Designing a small binder for a nucleotidyltransferase

How can a small protein hold a surface that is greasy in one place and charged in the next? This site, on a nucleotidyltransferase from Verrucomicrobiota, sets leucines and methionines beside aspartates, histidines and exposed aromatic rings. A binder has to cover the nonpolar parts without stranding polar groups that water would otherwise satisfy.

The target: MSGLRNVEEAAALLAAIAQAAEKRGLPFLLIGGLAVVEHGYGRTTDDMDLMIRRADQAAWIELFAALNYRPWQDGGSFMQFELATGKGTPLDIMLIGDETFSQLHAGAVRRTVLGVEVPLPNLSHLLALKFHAIRHTRGSRGMKDMGDVASLIEVNHVDVTTPEFRELCDKYGTAELYDYCQRNYGGKN

The starting design, a 64-residue minibinder: MILEHEIRTLEEMYRAVEEVDRNIDRLSERDLRIVKKAYETFLLISAFTPDFEKKPVDMTLRLR

The predicted pose of the binder on its target:
């Protein structure tokens, strides 16, 4: 299991969120480390991350308040929540504009995470995000993201020789990333 | 220490990262979690924003 301190508490939280969101008609995506772990062997994660529509912010704050979660940081395009007692799974949200949210949500896949059926970004969107991060990140962070890409390719048997993969690298990544993938995975995957 | 940044462009993100690096030994674990989420949020938004170089994202980074 990832780096969660209390897996049972996290599972209960996710179940409560998913159930309340459905009843209230509030779409979301599970993102971050839990989404990476579901698509591949990844890093540990200490928190729960959701993506929501920016326009739904007030409704989500009410939903979280009903679960005894209060915001402690408002970063504009993200907010961080904690259980009122100070103990619990950290809960962060990204507040995304309608166009981007609809794009990611339309492609979302449903997976069982911690025993709960939730929508996640699809593999292409996750790879796009990782490629984009590699393109724009300096130093050792680029190497870590490259490791995540390698894991996603291996676990999901991504065929790196397709035009679709080339297009993904051209749009979000770099020529160096594409060449690396060809050299290391360009046979059979 | 409180560092306030509005990070809406790639240039602003790089400046914020440099300032965080200069002050790394004054940042708490909570501060680092804020910085990590701000960085991750900017990268996600910019990855899926057409023409993101011309379309700043709305984000504020605050450290305590």
């Amino acid at each position: 299991m990832s780096g969660l301190r209390n897996v049972e508490e996290a599972a209960a939280l996710l179940a409560a969120i998913a159930q309340a969101a459905e009843k209230r008609g509030l779409p979301f995506l599970l993102i971050g480390g839990l989404a990476v772990v579901e698509h591949g062997y990844g890093r540990t994660t200490d928190d729960m991350d959701l993506m929501i529509r920016r326009a739904d912010q007030a409704a989500w704050i009410e939903l979280f308040a009903a679960l005894n979660y209060r915001p402690w940081q408002d970063g504009g395009s993200f907010m961080q929540f904690e259980l009122a007692t100070g103990k619990g799974t950290p809960l962060d949200i990204m507040l995304i504009g309608d166009e981007t949210f609809s794009q990611l949500h339309a492609g979302a896949v449903r997976r069982t995470v911690l025993g709960v059926e939730v929508p996640l970004p699809n593999l292409s969107h996750l790879l796009a995000l990782k490629f984009h991060a590699i393109r724009h990140t300096r130093g050792s962070r680029g190497m870590k993201d490259m490791g995540d890409v390698a894991s996603l390719i291996e676990v999901n048997h991504v065929d790196v020789t397709t035009p679709e993969f080339r297009e993904l690298c051209d749009k979000y990544g770099t020529a160096e990333l594409y060449d690396y993938c060809q050299r290391n995975y360009g046979g059979k995957n | 220490m409180i560092l306030e940044h509005e990070i809406r462009t790639l240039e602003e993100m790089y400046r914020a990262v440099e300032e965080v690096d200069r002050n790394i030994d004054r940042l708490s674990e909570r501060d680092l979690r804020i910085v990590k989420k701000a960085y991750e949020t900017f990268l996600l938004i910019s990855a899926f924003t057409p023409d993101f170089e011309k379309k700043p994202v709305d984000m504020t980074l605050r450290l305590r």

Every structure and binding change here is computed from modelled interfaces, and none is measured. Each step mutates the working design, the best so far. Mutated residues always belong to the binder, and the partners they touch belong to the target.

Q: Leu44, in the binder's second helix, rests against the target's Met51, Met94 and Leu129. Does L44A give the target a stronger predicted partner?

A: No, an equivalent one, so Leu44 stays. Alanine reaches only Met94. Elsewhere, binder Thr49 gains a hydrogen bond to Thr100 and binder Lys37 loses its salt bridge to Asp92. The full leucine seems dispensable here.

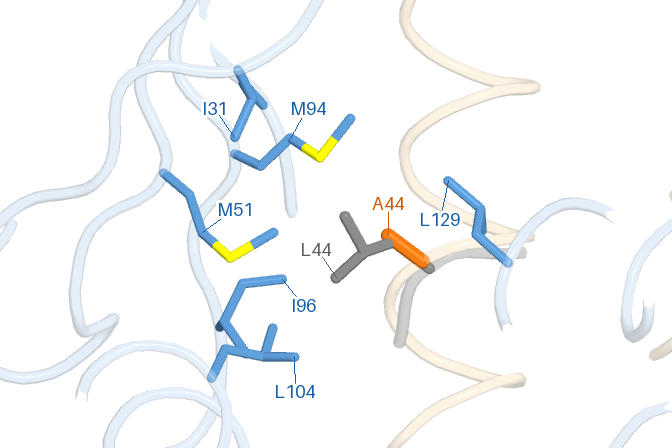
L44A near target Met51, Met94 and Leu129, with the old side chain gray, the new one orange and target residues blue. In every panel, a dashed line is a polar contact in that particular model; some don't hold up in repeat predictions, and the text doesn't count them.

Q: Arg30 lies against the target's Trp72 and forms a salt bridge with Glu82. Does R30Y hurt or help predicted binding?

A: It hurts badly and is dropped. The model cannot place this variant reliably. Arginine can both cover an aromatic ring and pair with a carboxylate, and tyrosine's lack of charge may be the cost.

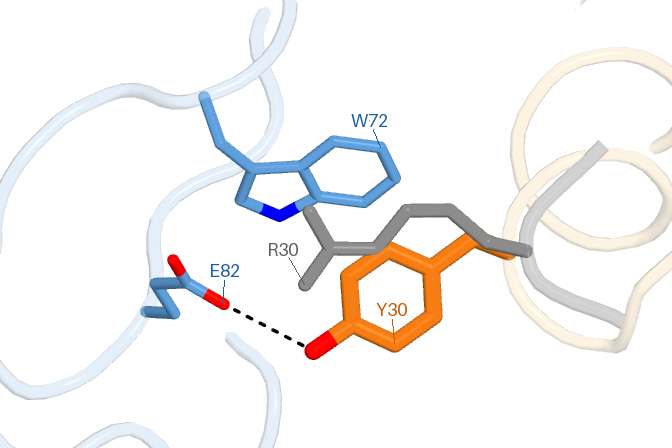
R30Y with target Trp72 and Glu82.

Q: Lys37 pairs with the target's Asp47, Asp49 and Asp92 and lies along Phe78 and Gln80. With K37Y, does predicted binding go up, down or stay flat?

A: Flat, and lysine stays. Tyrosine hydrogen-bonds to the same aspartates, which suggests that a neutral donor can stand in for a positive charge here.

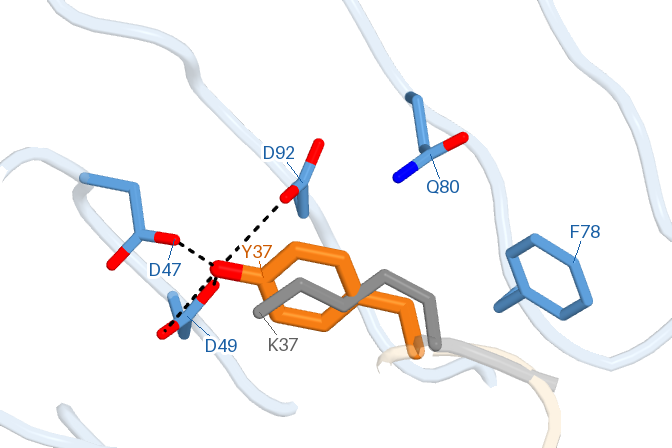
K37Y with target Asp47, Asp49, Phe78, Gln80 and Asp92.

Q: Glu40 only grazes the target's Met94. What is the predicted consequence of E40R?

A: Reduced binding, so it is set aside. Arginine also just grazes Met94, and binder Asp21 gains a salt bridge to Arg141. These contacts do not explain the loss.

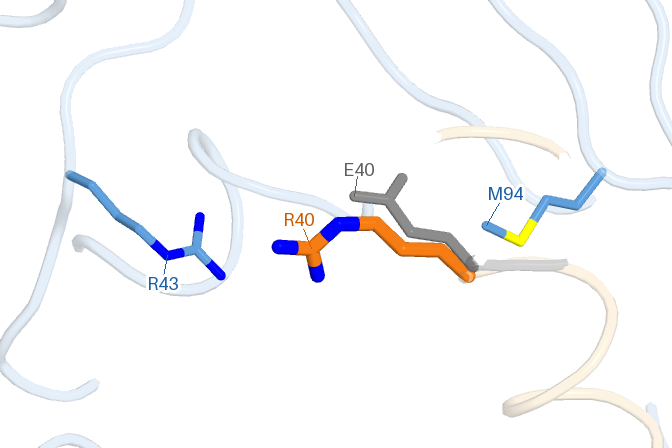
E40R with target Arg43 and Met94.

Q: Ile34 touches the target's Trp72 and Gln73, Met59 touches Ser77 and Phe78, and Arg62 brushes Gln73. Is I34S/M59R/R62Q predicted to be a stronger binder, a weaker one, or no change?

A: No change, and none is kept. Ser34 hydrogen-bonds to Gln73 and Gln80, Arg59 finds no lasting partner, and Gln62 brushes Gly97 and Asp98. Binder Met13 and Glu53 now meet His136. Gains may offset losses, but the effects cannot be separated.

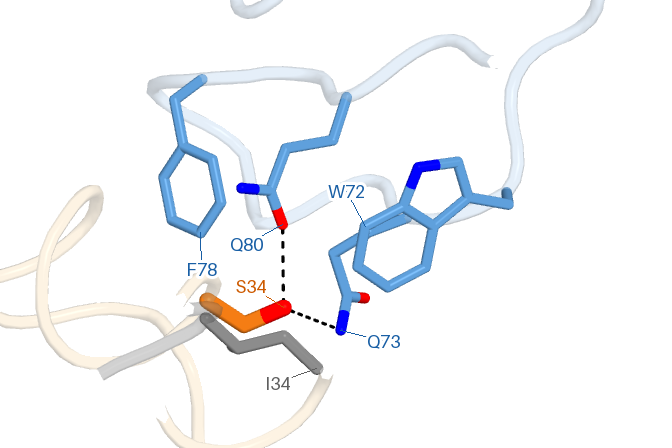
I34S with target Trp72, Gln73, Phe78 and Gln80.

Q: Ala47 sits against the target's His132 and hydrogen-bonds to it through the backbone. Would A47V make a stronger partner in the model?

A: No, a comparable one, so alanine stays. Valine touches His132 and Tyr172 without that backbone bond, while binder Tyr14 gains a hydrogen bond to His136. There appears to be room for a slightly larger side chain.

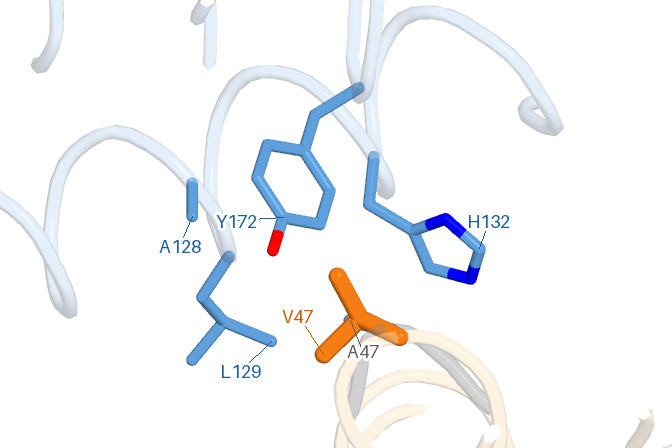
A47V with target Ala128, Leu129, His132 and Tyr172.

Q: Tyr39 hydrogen-bonds to the target's Thr137, Leu43 lies against His132 and Ala133, and Ser46 hydrogen-bonds to His132. Is Y39F/L43D/S46P expected to hurt or help binding?

A: It hurts greatly and is discarded. No trustworthy bound arrangement emerges. Aspartate puts a charge where leucine was packed, and proline can disrupt a helix, but this step cannot assign the blame.

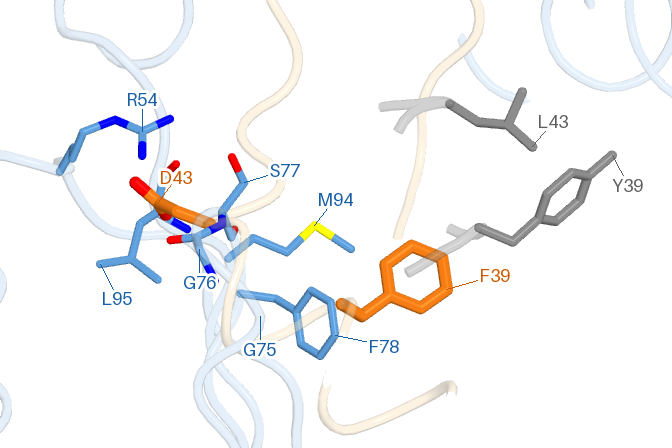
Y39F and L43D laid onto the earlier design's pose, with target Arg54, Gly75, Gly76, Ser77, Phe78, Met94 and Leu95.

Q: Leu10, in the first helix, leans on the target's His136. Does L10F send predicted binding up, down, or leave it flat?

A: Up, and L10F enters the working design. Phenylalanine meets the same histidine, and its flat ring probably fits the imidazole better than a branched chain does.

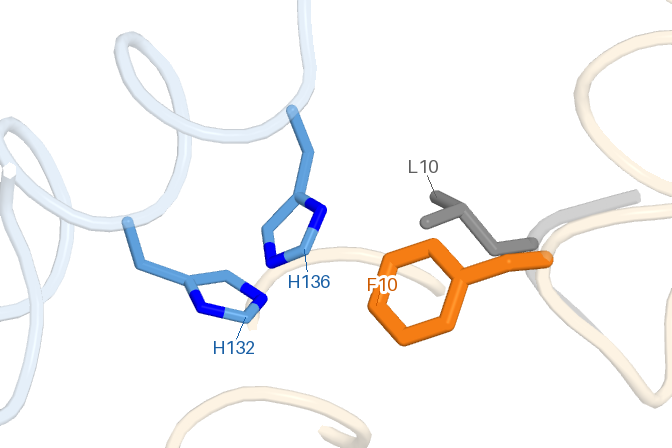
L10F with target His132 and His136.

Q: Back to Ala47, with its packing and backbone bond to the target's His132. What does A47G do to computed binding?

A: It sharply reduces it, and alanine is retained. The model finds no dependable placement. Since valine was tolerated, the position probably needs at least a small side chain, either to touch the target or to limit backbone flexibility.

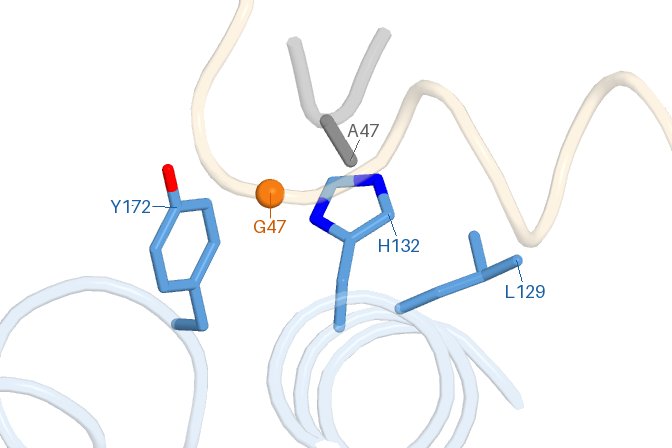
A47G laid onto the earlier design's pose, with target Leu129, His132 and Tyr172.

Q: Phe10 rests on the target's His136. Where does the prediction put F10Y: stronger binder, weaker binder or no change?

A: No change, so phenylalanine stays. Tyrosine touches both His132 and His136. The ring seems to be what counts, with the hydroxyl adding little.

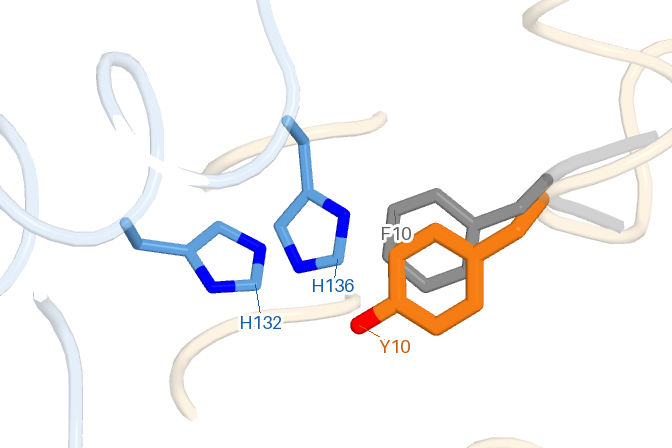
F10Y with target His132 and His136.

Q: Ile34 now contacts the target's Trp72, Gln73 and Phe78. Does I34M offer a stronger predicted partner?

A: No, a weaker one, and it is dropped. Methionine keeps Gln73 and Phe78 but leaves Trp72, and binder Arg33 loses its backbone hydrogen bond to Gln80. A longer, floppier chain may fit poorly. Losing Trp72 is unlikely to be the whole story, since the serine variant lost it too and held level.

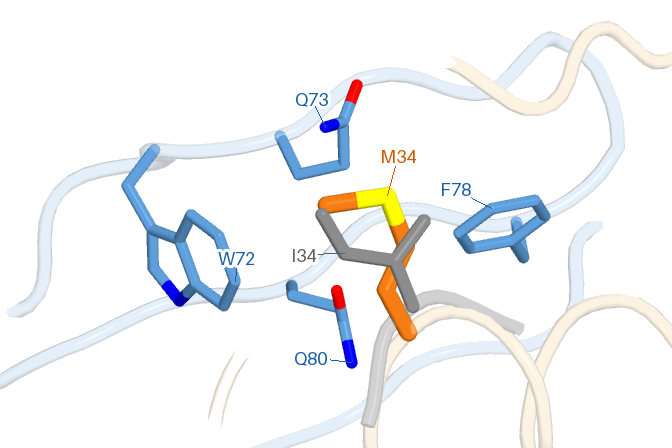
I34M with target Trp72, Gln73, Phe78 and Gln80.

Q: Met13 grazes the target's His136, Lys55 pairs with Glu99, and Asp58 pairs with Arg54 while its backbone bonds to Ser77. Does M13F/K55Y/D58N hurt or help binding in the model?

A: It helps, and all three are carried forward. Phe13 still only grazes His136, Tyr55 has no settled partner, and Asn58 keeps the Ser77 bonds. Binder Phe10 now reaches His132 too. The salt bridges vanish, so they were apparently expendable, but no single mutation can take the credit.

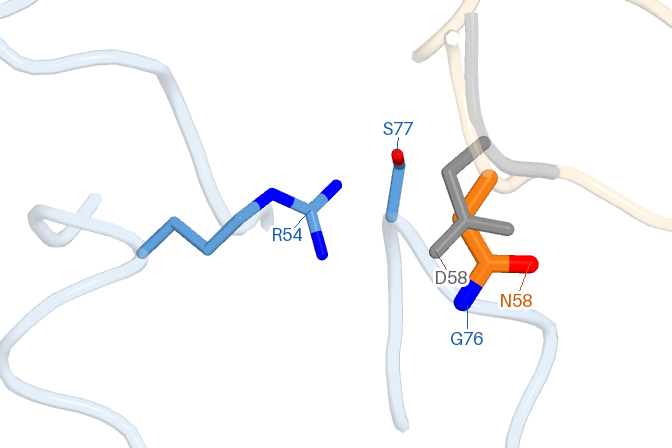
D58N with target Arg54, Gly76 and Ser77.

Q: Asp25, in the first helix, makes no lasting contact with the target. Is predicted binding up, down or flat with D25S?

A: Up, and D25S joins the working design. Serine makes no lasting contact either, so the effect is presumably indirect. Binder Tyr55 now meets Arg54, Val57 meets Phe78, and the backbone of Pro56 bonds to Ser77 in place of Asn58, while Ile34 leaves Phe78. Why this distant mutation shifts these contacts is unclear.

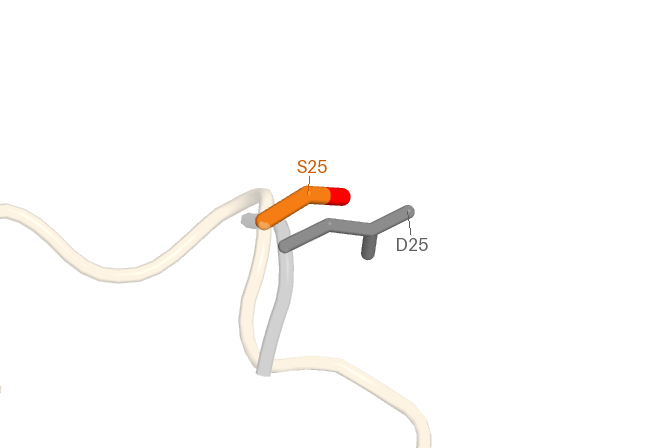
D25S, with no target residue close enough to be drawn.

Q: Phe13 grazes the target's His136, Glu40 sits near the like-charged Asp49, and Leu44 touches Met51, Met94, Ile96 and Leu129. What follows for predicted binding from F13M/E40D/L44F?

A: Reduced binding, and the set is rejected. Met13 settles against His136, Asp40 pairs with Arg141, and Phe44 additionally reaches Ile31 and Leu104. However, binder Tyr14 loses its packing against His136, Lys36 its salt bridge to Asp47, and Phe48 its contact with Tyr172. The bulkier ring may displace its neighbours, though any of the mutations could be responsible.

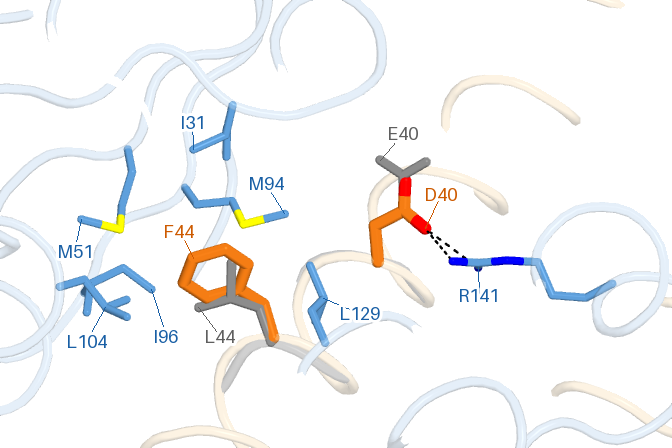
L44F and E40D with target Ile31, Met51, Met94, Ile96, Leu104, Leu129 and Arg141.

Q: Tyr39 now lies against the target's Arg141. Which predicted bin takes Y39F alone: stronger, weaker or no change?

A: No change, and tyrosine stays. Phenylalanine only brushes Arg141, with small contact shifts elsewhere. The hydroxyl looks optional, which points to L43D or S46P as the trouble in Y39F/L43D/S46P, although the background has since changed.

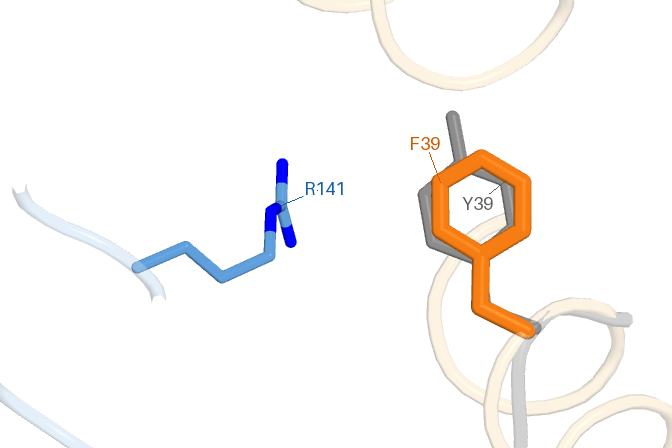
Y39F with target Arg141.

Q: Ile34 touches the target's Trp72 and Gln73, Leu44 sits among Met51, Met94, Ile96 and Leu129, and Thr49 hydrogen-bonds to Thr100. Does I34L/L44T/T49Y make a stronger predicted partner?

A: No, a weaker one, and it is not kept. Leu34 trades Trp72 for Phe78, Thr44 retains only Met94 and Leu129, and Tyr49 lies against Thr100 and bonds to the Gly97 backbone. Binder Arg33 loses its bond to Gln80, and Lys36 and Lys37 lose salt bridges to Asp47 and Asp92, respectively. Alanine was tolerated at 44, so shrinkage alone is a poor explanation. A hydroxyl in a greasy pocket may contribute, as may either other mutation.

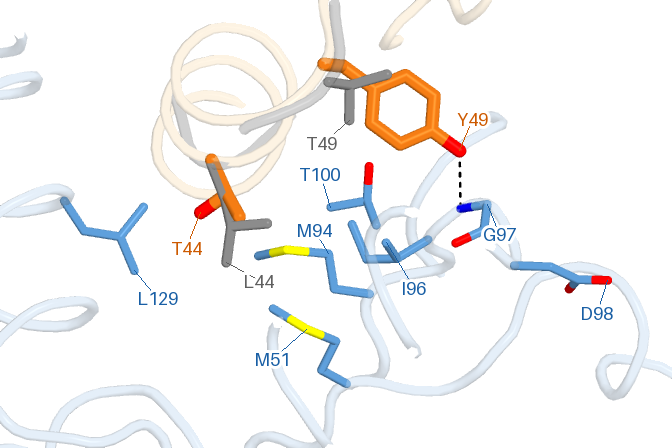
L44T and T49Y with target Met51, Met94, Ile96, Gly97, Asp98, Thr100 and Leu129.

The best design overall carries L10F/M13F/D25S/K55Y/D58N. It is predicted to bind far better than the start, and its interface is modelled with confidence.

Its sequence: MILEHEIRTFEEFYRAVEEVDRNISRLSERDLRIVKKAYETFLLISAFTPDFEKYPVNMTLRLR

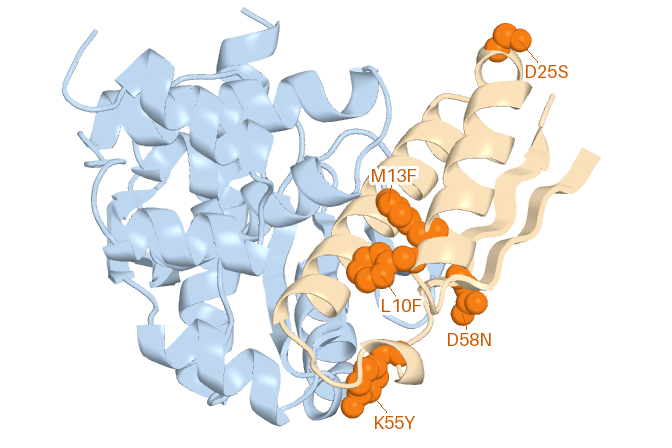
The final complex, with the target pale blue, the binder pale orange and side chains that differ from the start as orange spheres.

So what does this target want? The predictions favor an aromatic ring at binder position 10, against the target's His132 and His136. Along the second helix they favor arginine at 30 for Trp72 and Glu82, isoleucine at 34, and a hydrogen-bond donor, lysine or tyrosine, at 37 for the aspartates. Leu43, Leu44 and Phe48 supply a nonpolar face, although alanine also serves at 44 and Phe48 is never varied. Position 47 suits a small side chain, alanine or valine. Away from the interface, serine is preferred to aspartate at 25, and Phe13, Tyr55 and Asn58 are favored as a group.

The predictions argue against tyrosine at 30, methionine at 34, arginine at 40 and glycine at 47. Aspartate at 43, proline at 46, and phenylalanine or threonine at 44 are suspect, though each appears only alongside other mutations.